The target was dynein light chain from Dikarya.

Target sequence: MSSSDAAPSAQAPSSGGLLGATDAIPKAVIKNADMEQPMQDAAIGIALDSLRQFSVEKDMAAHVKRAMDQQFGATWHAVVGRNYGSYVTHETKHFIYFYLGQIAFLLWRA

Starting nanobody, numbered sequentially along the chain: EVQLLESGGGEVQPGGSLRLSCAASGFTFSNYLMSWYRQAPGKQREWVSIIFYFGLTFYAESVKGRFTISRDNAKNTLYLQMSSLRAEDTAVYYCARIKGLNGDGLTVESADYWGQGTLVTVKP

Modelled complex:
Amino acid sequence: MSSSDAAPSAQAPSSGGLLGATDAIPKAVIKNADMEQPMQDAAIGIALDSLRQFSVEKDMAAHVKRAMDQQFGATWHAVVGRNYGSYVTHETKHFIYFYLGQIAFLLWRA
Amino acid sequence: EVQLLESGGGEVQPGGSLRLSCAASGFTFSNYLMSWYRQAPGKQREWVSIIFYFGLTFYAESVKGRFTISRDNAKNTLYLQMSSLRAEDTAVYYCARIKGLNGDGLTVESADYWGQGTLVTVKP
């Protein structure tokens, strides 16, 4: 698989992320998780960082996948978007599906 | 045993600066989200700032642009650099270890351990 940078423009928008509000951290709504709490917190933090930096879901997914690989080892996968179904097979303790606002983050290692 | 020990509080003129420190022990500091809260006289304890495992930070609206949270994982120390201080910043400031983000956001229930606090007074 080519990197996500080989297809559409992977250039991050400058400071045009979706999370630019002046106040509190968005509430994370965990829909399903098979993951230890410190890793869940890291995943949520990385997702929040992606919302701060990007406004396009594919750029968020690329950021999140790469950051998870770097921190916890390969090979992570990420889907970011609104209103989708999913069904994946994952390593034990390496799955999380959560919302930040209206955006769903599905992360797993397989 | 988990211990959090704040320092750096004191009196300061409006517009002044202070740097708070929190020495942590009894746990693997680098694995935890850390936060500052404050409690003004007669008020509820409120969240001020949080720093994530890898340095990502968030701030309450009332302090954004004036306060900077940071951590030194090698020294097991959390910091809060406060600048442009105002009278409404007068409070006891608490260092807190966050037990997790799932649930109700950043309330007092988000923390599982607290320091004893350090008083910051902004004088007229």

All structures and binding effects described here, however plausible, were computed rather than measured.

The first step was L56F/Y59F, in the binder's CDR2 loop. L56 lay against target helix residues G45, L48, D49 and R52, while Y59 only grazed target T22, D23 and A24. The predicted outcome for engagement of the target was a loss, so the starting design remained the reference. The variant could not be placed reliably. A rigid ring may have fitted the leucine's site poorly, though removing the tyrosine hydroxyl could also have mattered.

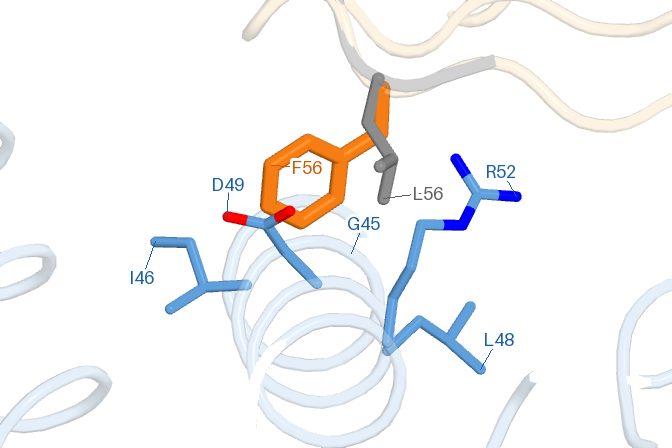
L56F overlaid on the reference pose near target G45, L48, D49 and R52, with the old side chain gray, the new one orange and target residues blue. Each close-up shows one of several predicted models, with close polar atoms joined by dashes; only those that persist from model to model count as bonds in the text.

Next came F52N/F54L, also in CDR2. F52 contacted target I25, G45 and L48, and F54 rested on target Q71. Benchmarked against the reference, the variant ranked far lower for predicted binding. No dependable pose emerged. Asparagine put a polar amide at a nonpolar patch and leucine removed a flat aromatic face, and either could have weakened the packing.

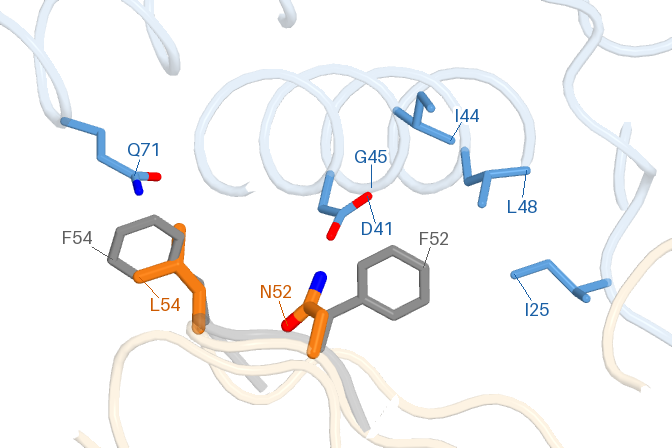
F52N/F54L overlaid on the reference pose, with target I25, G45, L48 and Q71.

F52A/F58W changed two binder rings that shared target I25 and L48, with F58 also reaching target L19 and R52. Had it been adopted, the target would have been held more weakly, according to the prediction. The binding geometry was uncertain, but the larger ring at 58 apparently could not make up for the ring removed at 52, or was itself a poor fit.

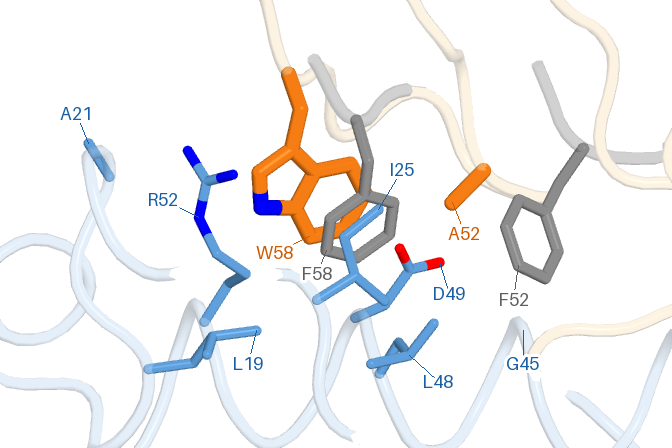
F52A/F58W among target L19, I25, G45, L48 and R52.

F54E replaced only the binder ring that lay on target Q71. The computed effect on engagement was a loss. Although the new contacts could not be established, this single edit suggested that position 54 benefited from a broad packing surface. Glutamate can hydrogen-bond to glutamine, but stripping water from its charge is costly.

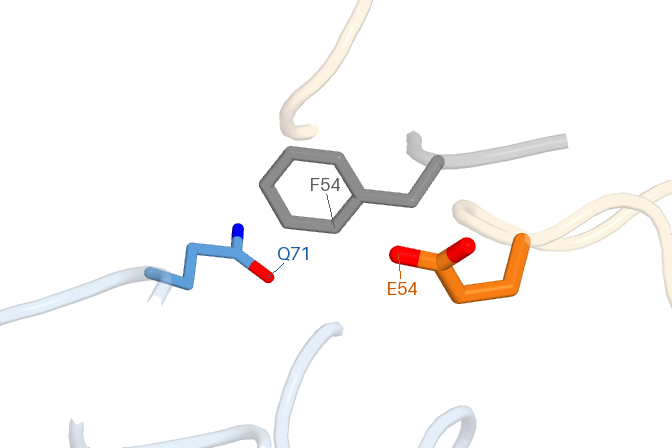
F54E beside target Q71.

In CDR3, L101Q/G103A altered a leucine that touched target I44 and made a backbone hydrogen bond to target D41, along with a glycine that brushed target K27 and A28. Compared with the reference, the variant ranked lower for modelled binding. It had no well-defined placement. Added polarity at 101 or reduced backbone freedom at 103 might have been responsible.

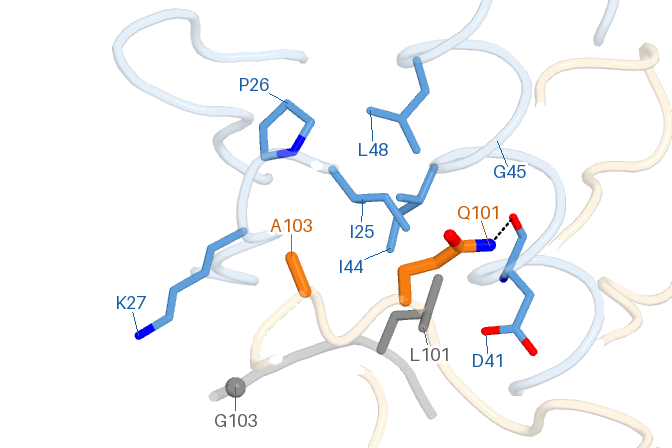
L101Q/G103A with target I25, K27, D41 and I44.

L106F changed a CDR3 leucine that sat against I25 in a target loop. With this edit, the target was expected to be held much more tightly, and the variant became the reference. F106 kept the I25 contact. Elsewhere, binder framework residue W47 gained contact with target I25 and binder F54 with target A42, while binder F52 and L56 lost target L48 and binder F58 lost target L19. The larger ring probably filled this hydrophobic region better and let its neighbors resettle.

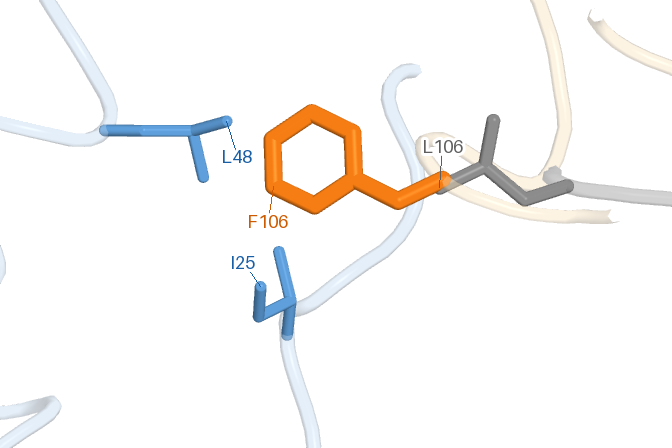
L106F next to target I25 and L48.

On that background, L56R/G103V was tried. Binder L56 now lay on target G45 and D49, and binder G103 formed a backbone-to-backbone hydrogen bond with target A28. The predicted result for engagement was a large loss. No trustworthy pose was found, so there was no evidence that arginine paired with D49. Its length may have been awkward, or the branched valine may have obstructed the close approach of the backbones.

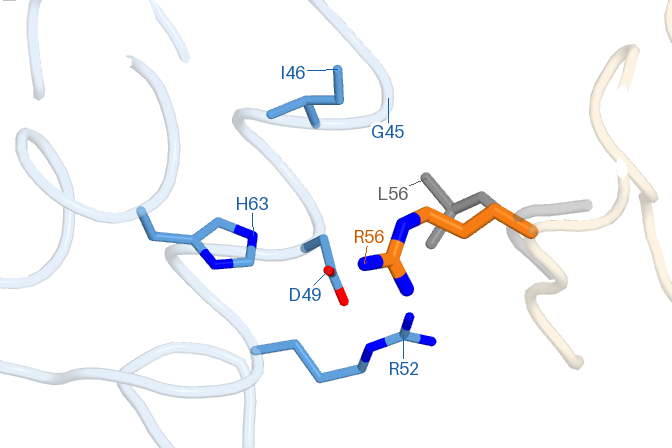
L56R overlaid on the reference pose near target G45, I46, D49 and R52.

F52M/G103M put methionine in place of both the binder ring covering target G45 and the glycine bonded to target A28. Set against the reference, the variant ranked far lower for computed binding. Its position on the target was unresolved. A glycine in a helix leaves a shallow surface that a ring can cover well, so flexible methionine may have served less well at 52, but the added bulk at 103 was also a plausible cause.

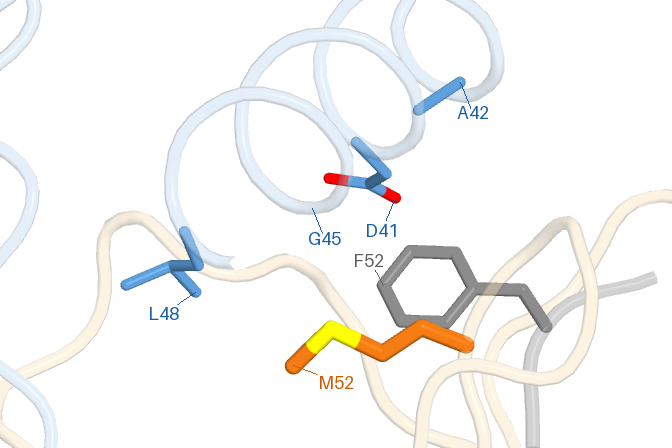
F52M with target D41, A42, G45 and L48.

G103S, on its own, added a small side chain where the binder backbone met target A28. Adopting it was predicted to loosen the hold on the target. S103 only skimmed target K27 and A28, the backbone hydrogen bond was gone, and neighboring binder N102 lost its hydrogen bond to target Q37. The loop seemed to depend on the close approach or unusual backbone angles that glycine allows.

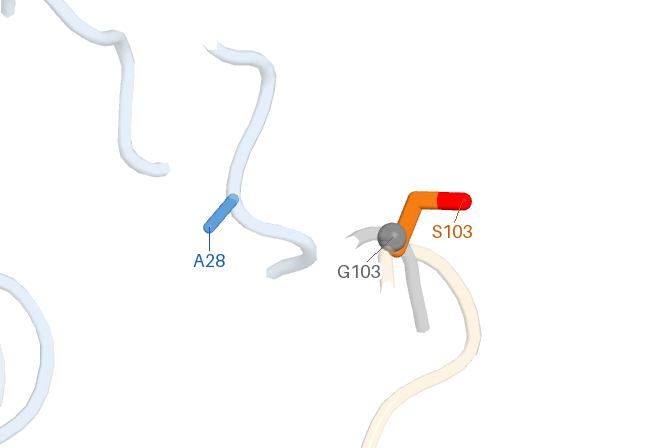
G103S beside target A28.

I98L/G103L combined an edit at CDR3 residue I98, which had no consistent contact with the target, with another at the glycine paired with target A28. The modelled outcome for engagement was a large loss. The variant lacked a reliable pose. Given the serine result, leucine at 103 was the likelier cause, although I98 might have supported the loop from within.

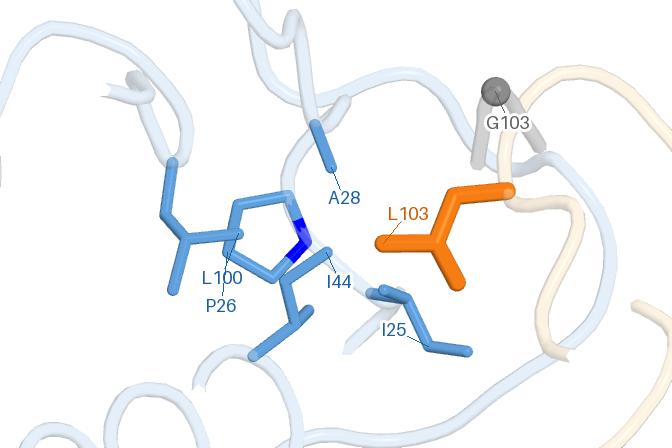
G103L with target I25, P26, A28 and I44.

The next step was F58M/L101V. Binder F58 lay across target L48, D49 and R52, while binder L101 leaned on target D41 and hydrogen-bonded to it through the backbone. Relative to the reference, the variant ranked far lower for predicted binding. Its contacts could not be assigned. Both replacements were hydrophobic, which suggested that shape mattered at one or both sites: methionine has no flat face, and valine is shorter than leucine and branches nearer the backbone.

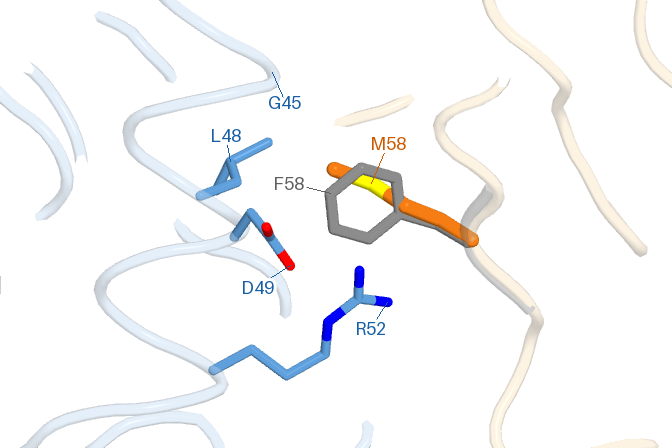
F58M overlaid on the reference pose by target G45, L48, D49 and R52.

L101F/F106L swapped the CDR3 leucine on target D41 with the phenylalanine on target I25. Had the swap been kept, the modelled hold on the target would have been much weaker. F101 reached target I25 and I44, L106 had no lasting contact, and the pose shifted. Binder F52 gained target L48, and binder Y53 traded its hydrogen bond to the target P38 backbone for one to target Q71, also touching target A42. Binder F54 lost both A42 and Q71. A ring at 101 apparently could not substitute for one at 106.

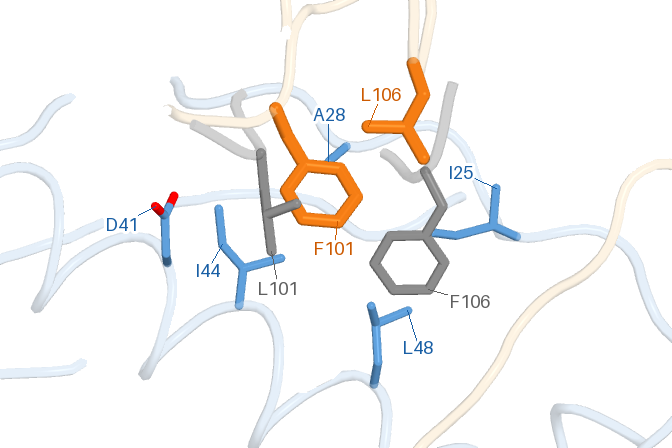
L101F/F106L among target I25, D41, I44 and L48.

G100R/G103K introduced long, positive side chains at two CDR3 glycines. G100 lightly touched target Q37 and D41, and G103 was bonded to target A28. The expected consequence for engagement was a large loss. No credible arrangement emerged. Any attraction between arginine and D41 was probably outweighed by crowding or a change in loop shape.

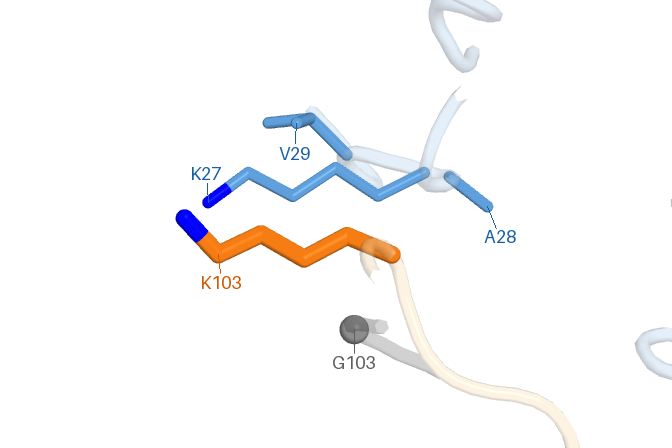
G103K overlaid on the reference pose near target K27, A28 and V29.

L33I/Y53W spanned CDR1 and CDR2. L33 contacted target D41, while Y53 rested on target P38 and hydrogen-bonded to its backbone. Benchmarked against the reference, the variant ranked higher for predicted binding, and both edits were carried forward alongside L106F. I33 still contacted D41, and W53 gave up the hydrogen bond but covered target A42 as well as P38. The broader ring may have more than repaid the lost bond, though its contribution could not be separated from that of I33.

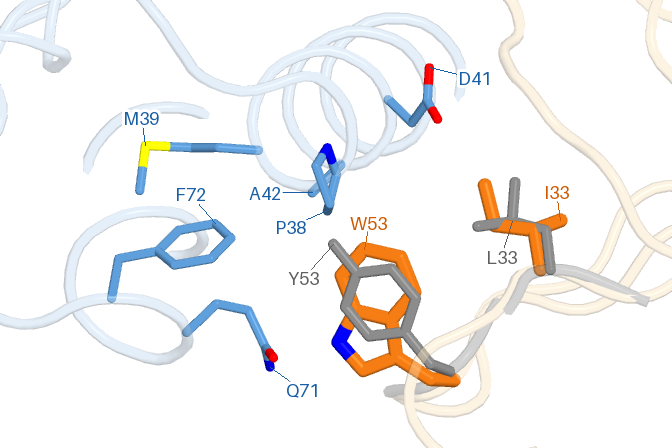
L33I/Y53W with target P38, D41, A42 and Q71.

G103L was then tried alone, replacing the binder glycine that still paired with the backbone of target A28. With this edit, the target was predicted to be held far more weakly. L103 made contact with target A28 and I30, but the backbone bond disappeared, as did the bond from binder N102 to target Q37 and the contact of binder W53 with target P38. The new hydrophobic contacts seemed to come at the price of displacing the loop.

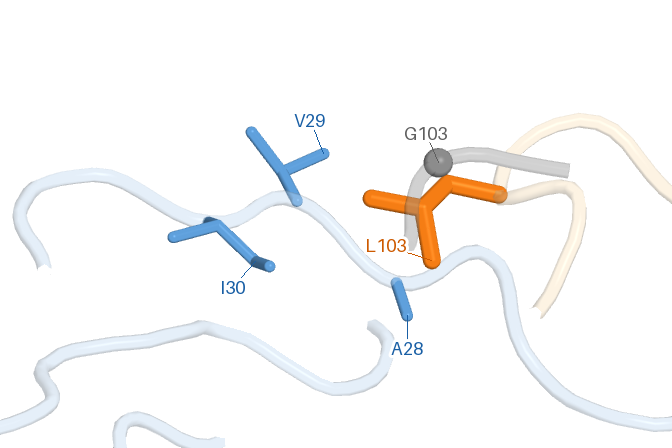
G103L beside target A28, V29 and I30.

L56D/L101K placed charges at two binder leucines, L56 on target G45 and D49, and L101 on target D41. The computed outcome for engagement was a large loss. The variant could not be positioned with confidence. Aspartate may have been repelled by D49, and lysine, though opposite in charge to D41, may not have replaced the leucine's packing.

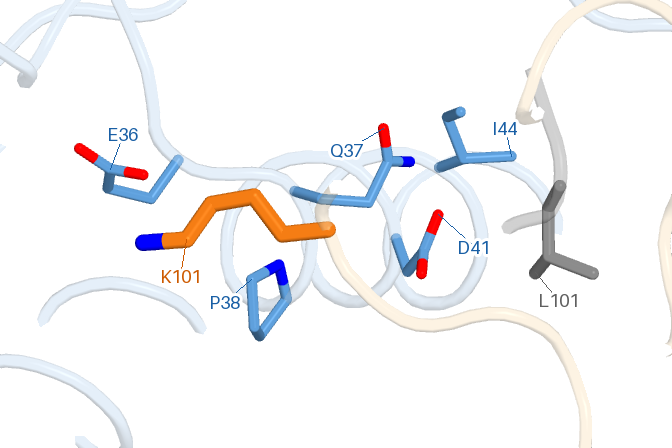
L101K overlaid on the reference pose near target Q37, D41 and I44.

F52L exchanged the binder ring over target G45 for a smaller aliphatic side chain. Judged against the reference, the variant ranked lower for modelled binding. L52 made only glancing contact with target D41, A42 and G45, although binder L101 gained target I44. Because glycine offers no side chain to meet a partner halfway, leucine probably lacked the reach and breadth to cover this part of the helix.

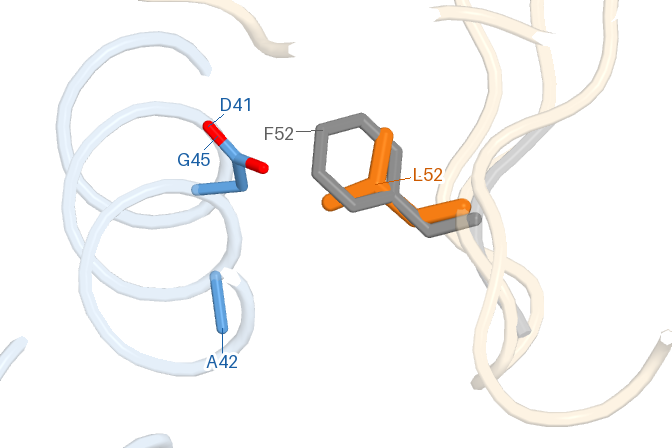
F52L with target D41, A42 and G45.

I33K/F58E altered binder I33, which touched target D41, and binder F58, which spanned target G45, L48, D49 and R52. Had the pair been adopted, the expected hold on the target would have been much weaker. No convincing pose supported salt bridges to D41 or R52. Lost nonpolar packing and the cost of burying charge were likely reasons, and E58 would also have been near the acidic D49.

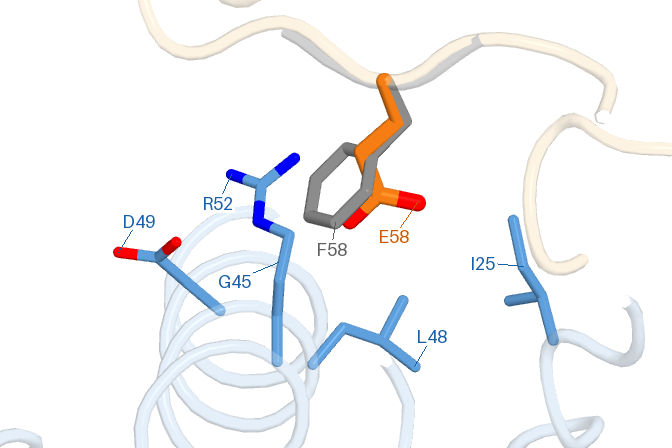
F58E overlaid on the reference pose by target G45, L48, D49 and R52.

N102Y replaced a CDR3 asparagine that lay against I30 on a target strand and hydrogen-bonded to target Q37. The predicted effect on engagement was a loss. Y102 kept the I30 contact but not the hydrogen bond, suggesting that the short amide had a geometry the longer tyrosine could not reproduce.

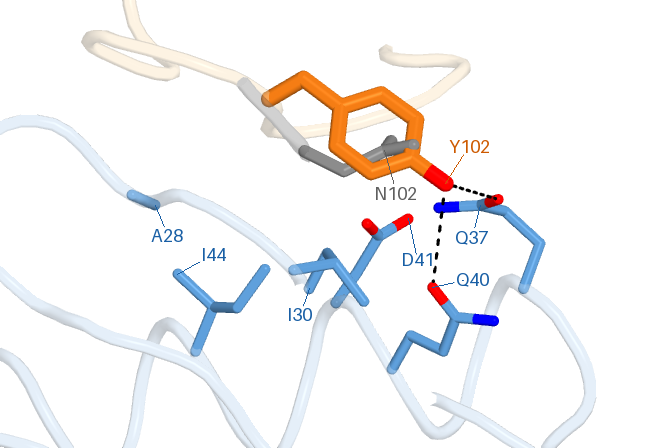
N102Y among target A28, I30, Q37 and Q40.

The best design overall carried L33I/Y53W/L106F. It ranked far above the start for predicted binding, and its interface was modelled with confidence.

Final sequence: EVQLLESGGGEVQPGGSLRLSCAASGFTFSNYIMSWYRQAPGKQREWVSIIFWFGLTFYAESVKGRFTISRDNAKNTLYLQMSSLRAEDTAVYYCARIKGLNGDGFTVESADYWGQGTLVTVKP

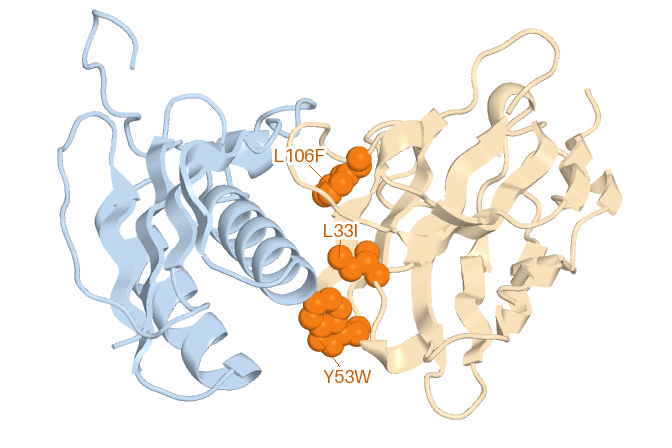
The whole final complex, with the target pale blue, the binder pale orange and the side chains that differ from the start as orange spheres.

The predictions favored a binder that covered the target helix from P38 to R52 with aromatic and other nonpolar side chains. In CDR2, F52 lay over target G45, W53 on target P38 and A42, F54 on target A42, I46 and Q71, and F58 across target G45, L48, D49 and R52. Binder L56 and I33 added aliphatic contacts at target D49 and D41 respectively, with I33 and W53 supported only as a pair. The clearest gain came from phenylalanine at binder position 106, which ended up against target I25 and L48. From the framework, W47 also met target I25, and E61 touched target D23.

The favored polar contacts were hydrogen bonds: backbone bonds from binder T57 to target R52 and from binder L101 to target D41, the bond from binder N102 to target Q37, and the backbone pairing of binder G103 with target A28. The predictions therefore argued for keeping asparagine at 102 and, above all, glycine at 103, where every variant with a side chain fared worse. They argued against shrinking the rings at 52, 54 and 58 or placing charges at nonpolar binder positions, even beside an opposite charge on the target, although much of that evidence came from paired edits.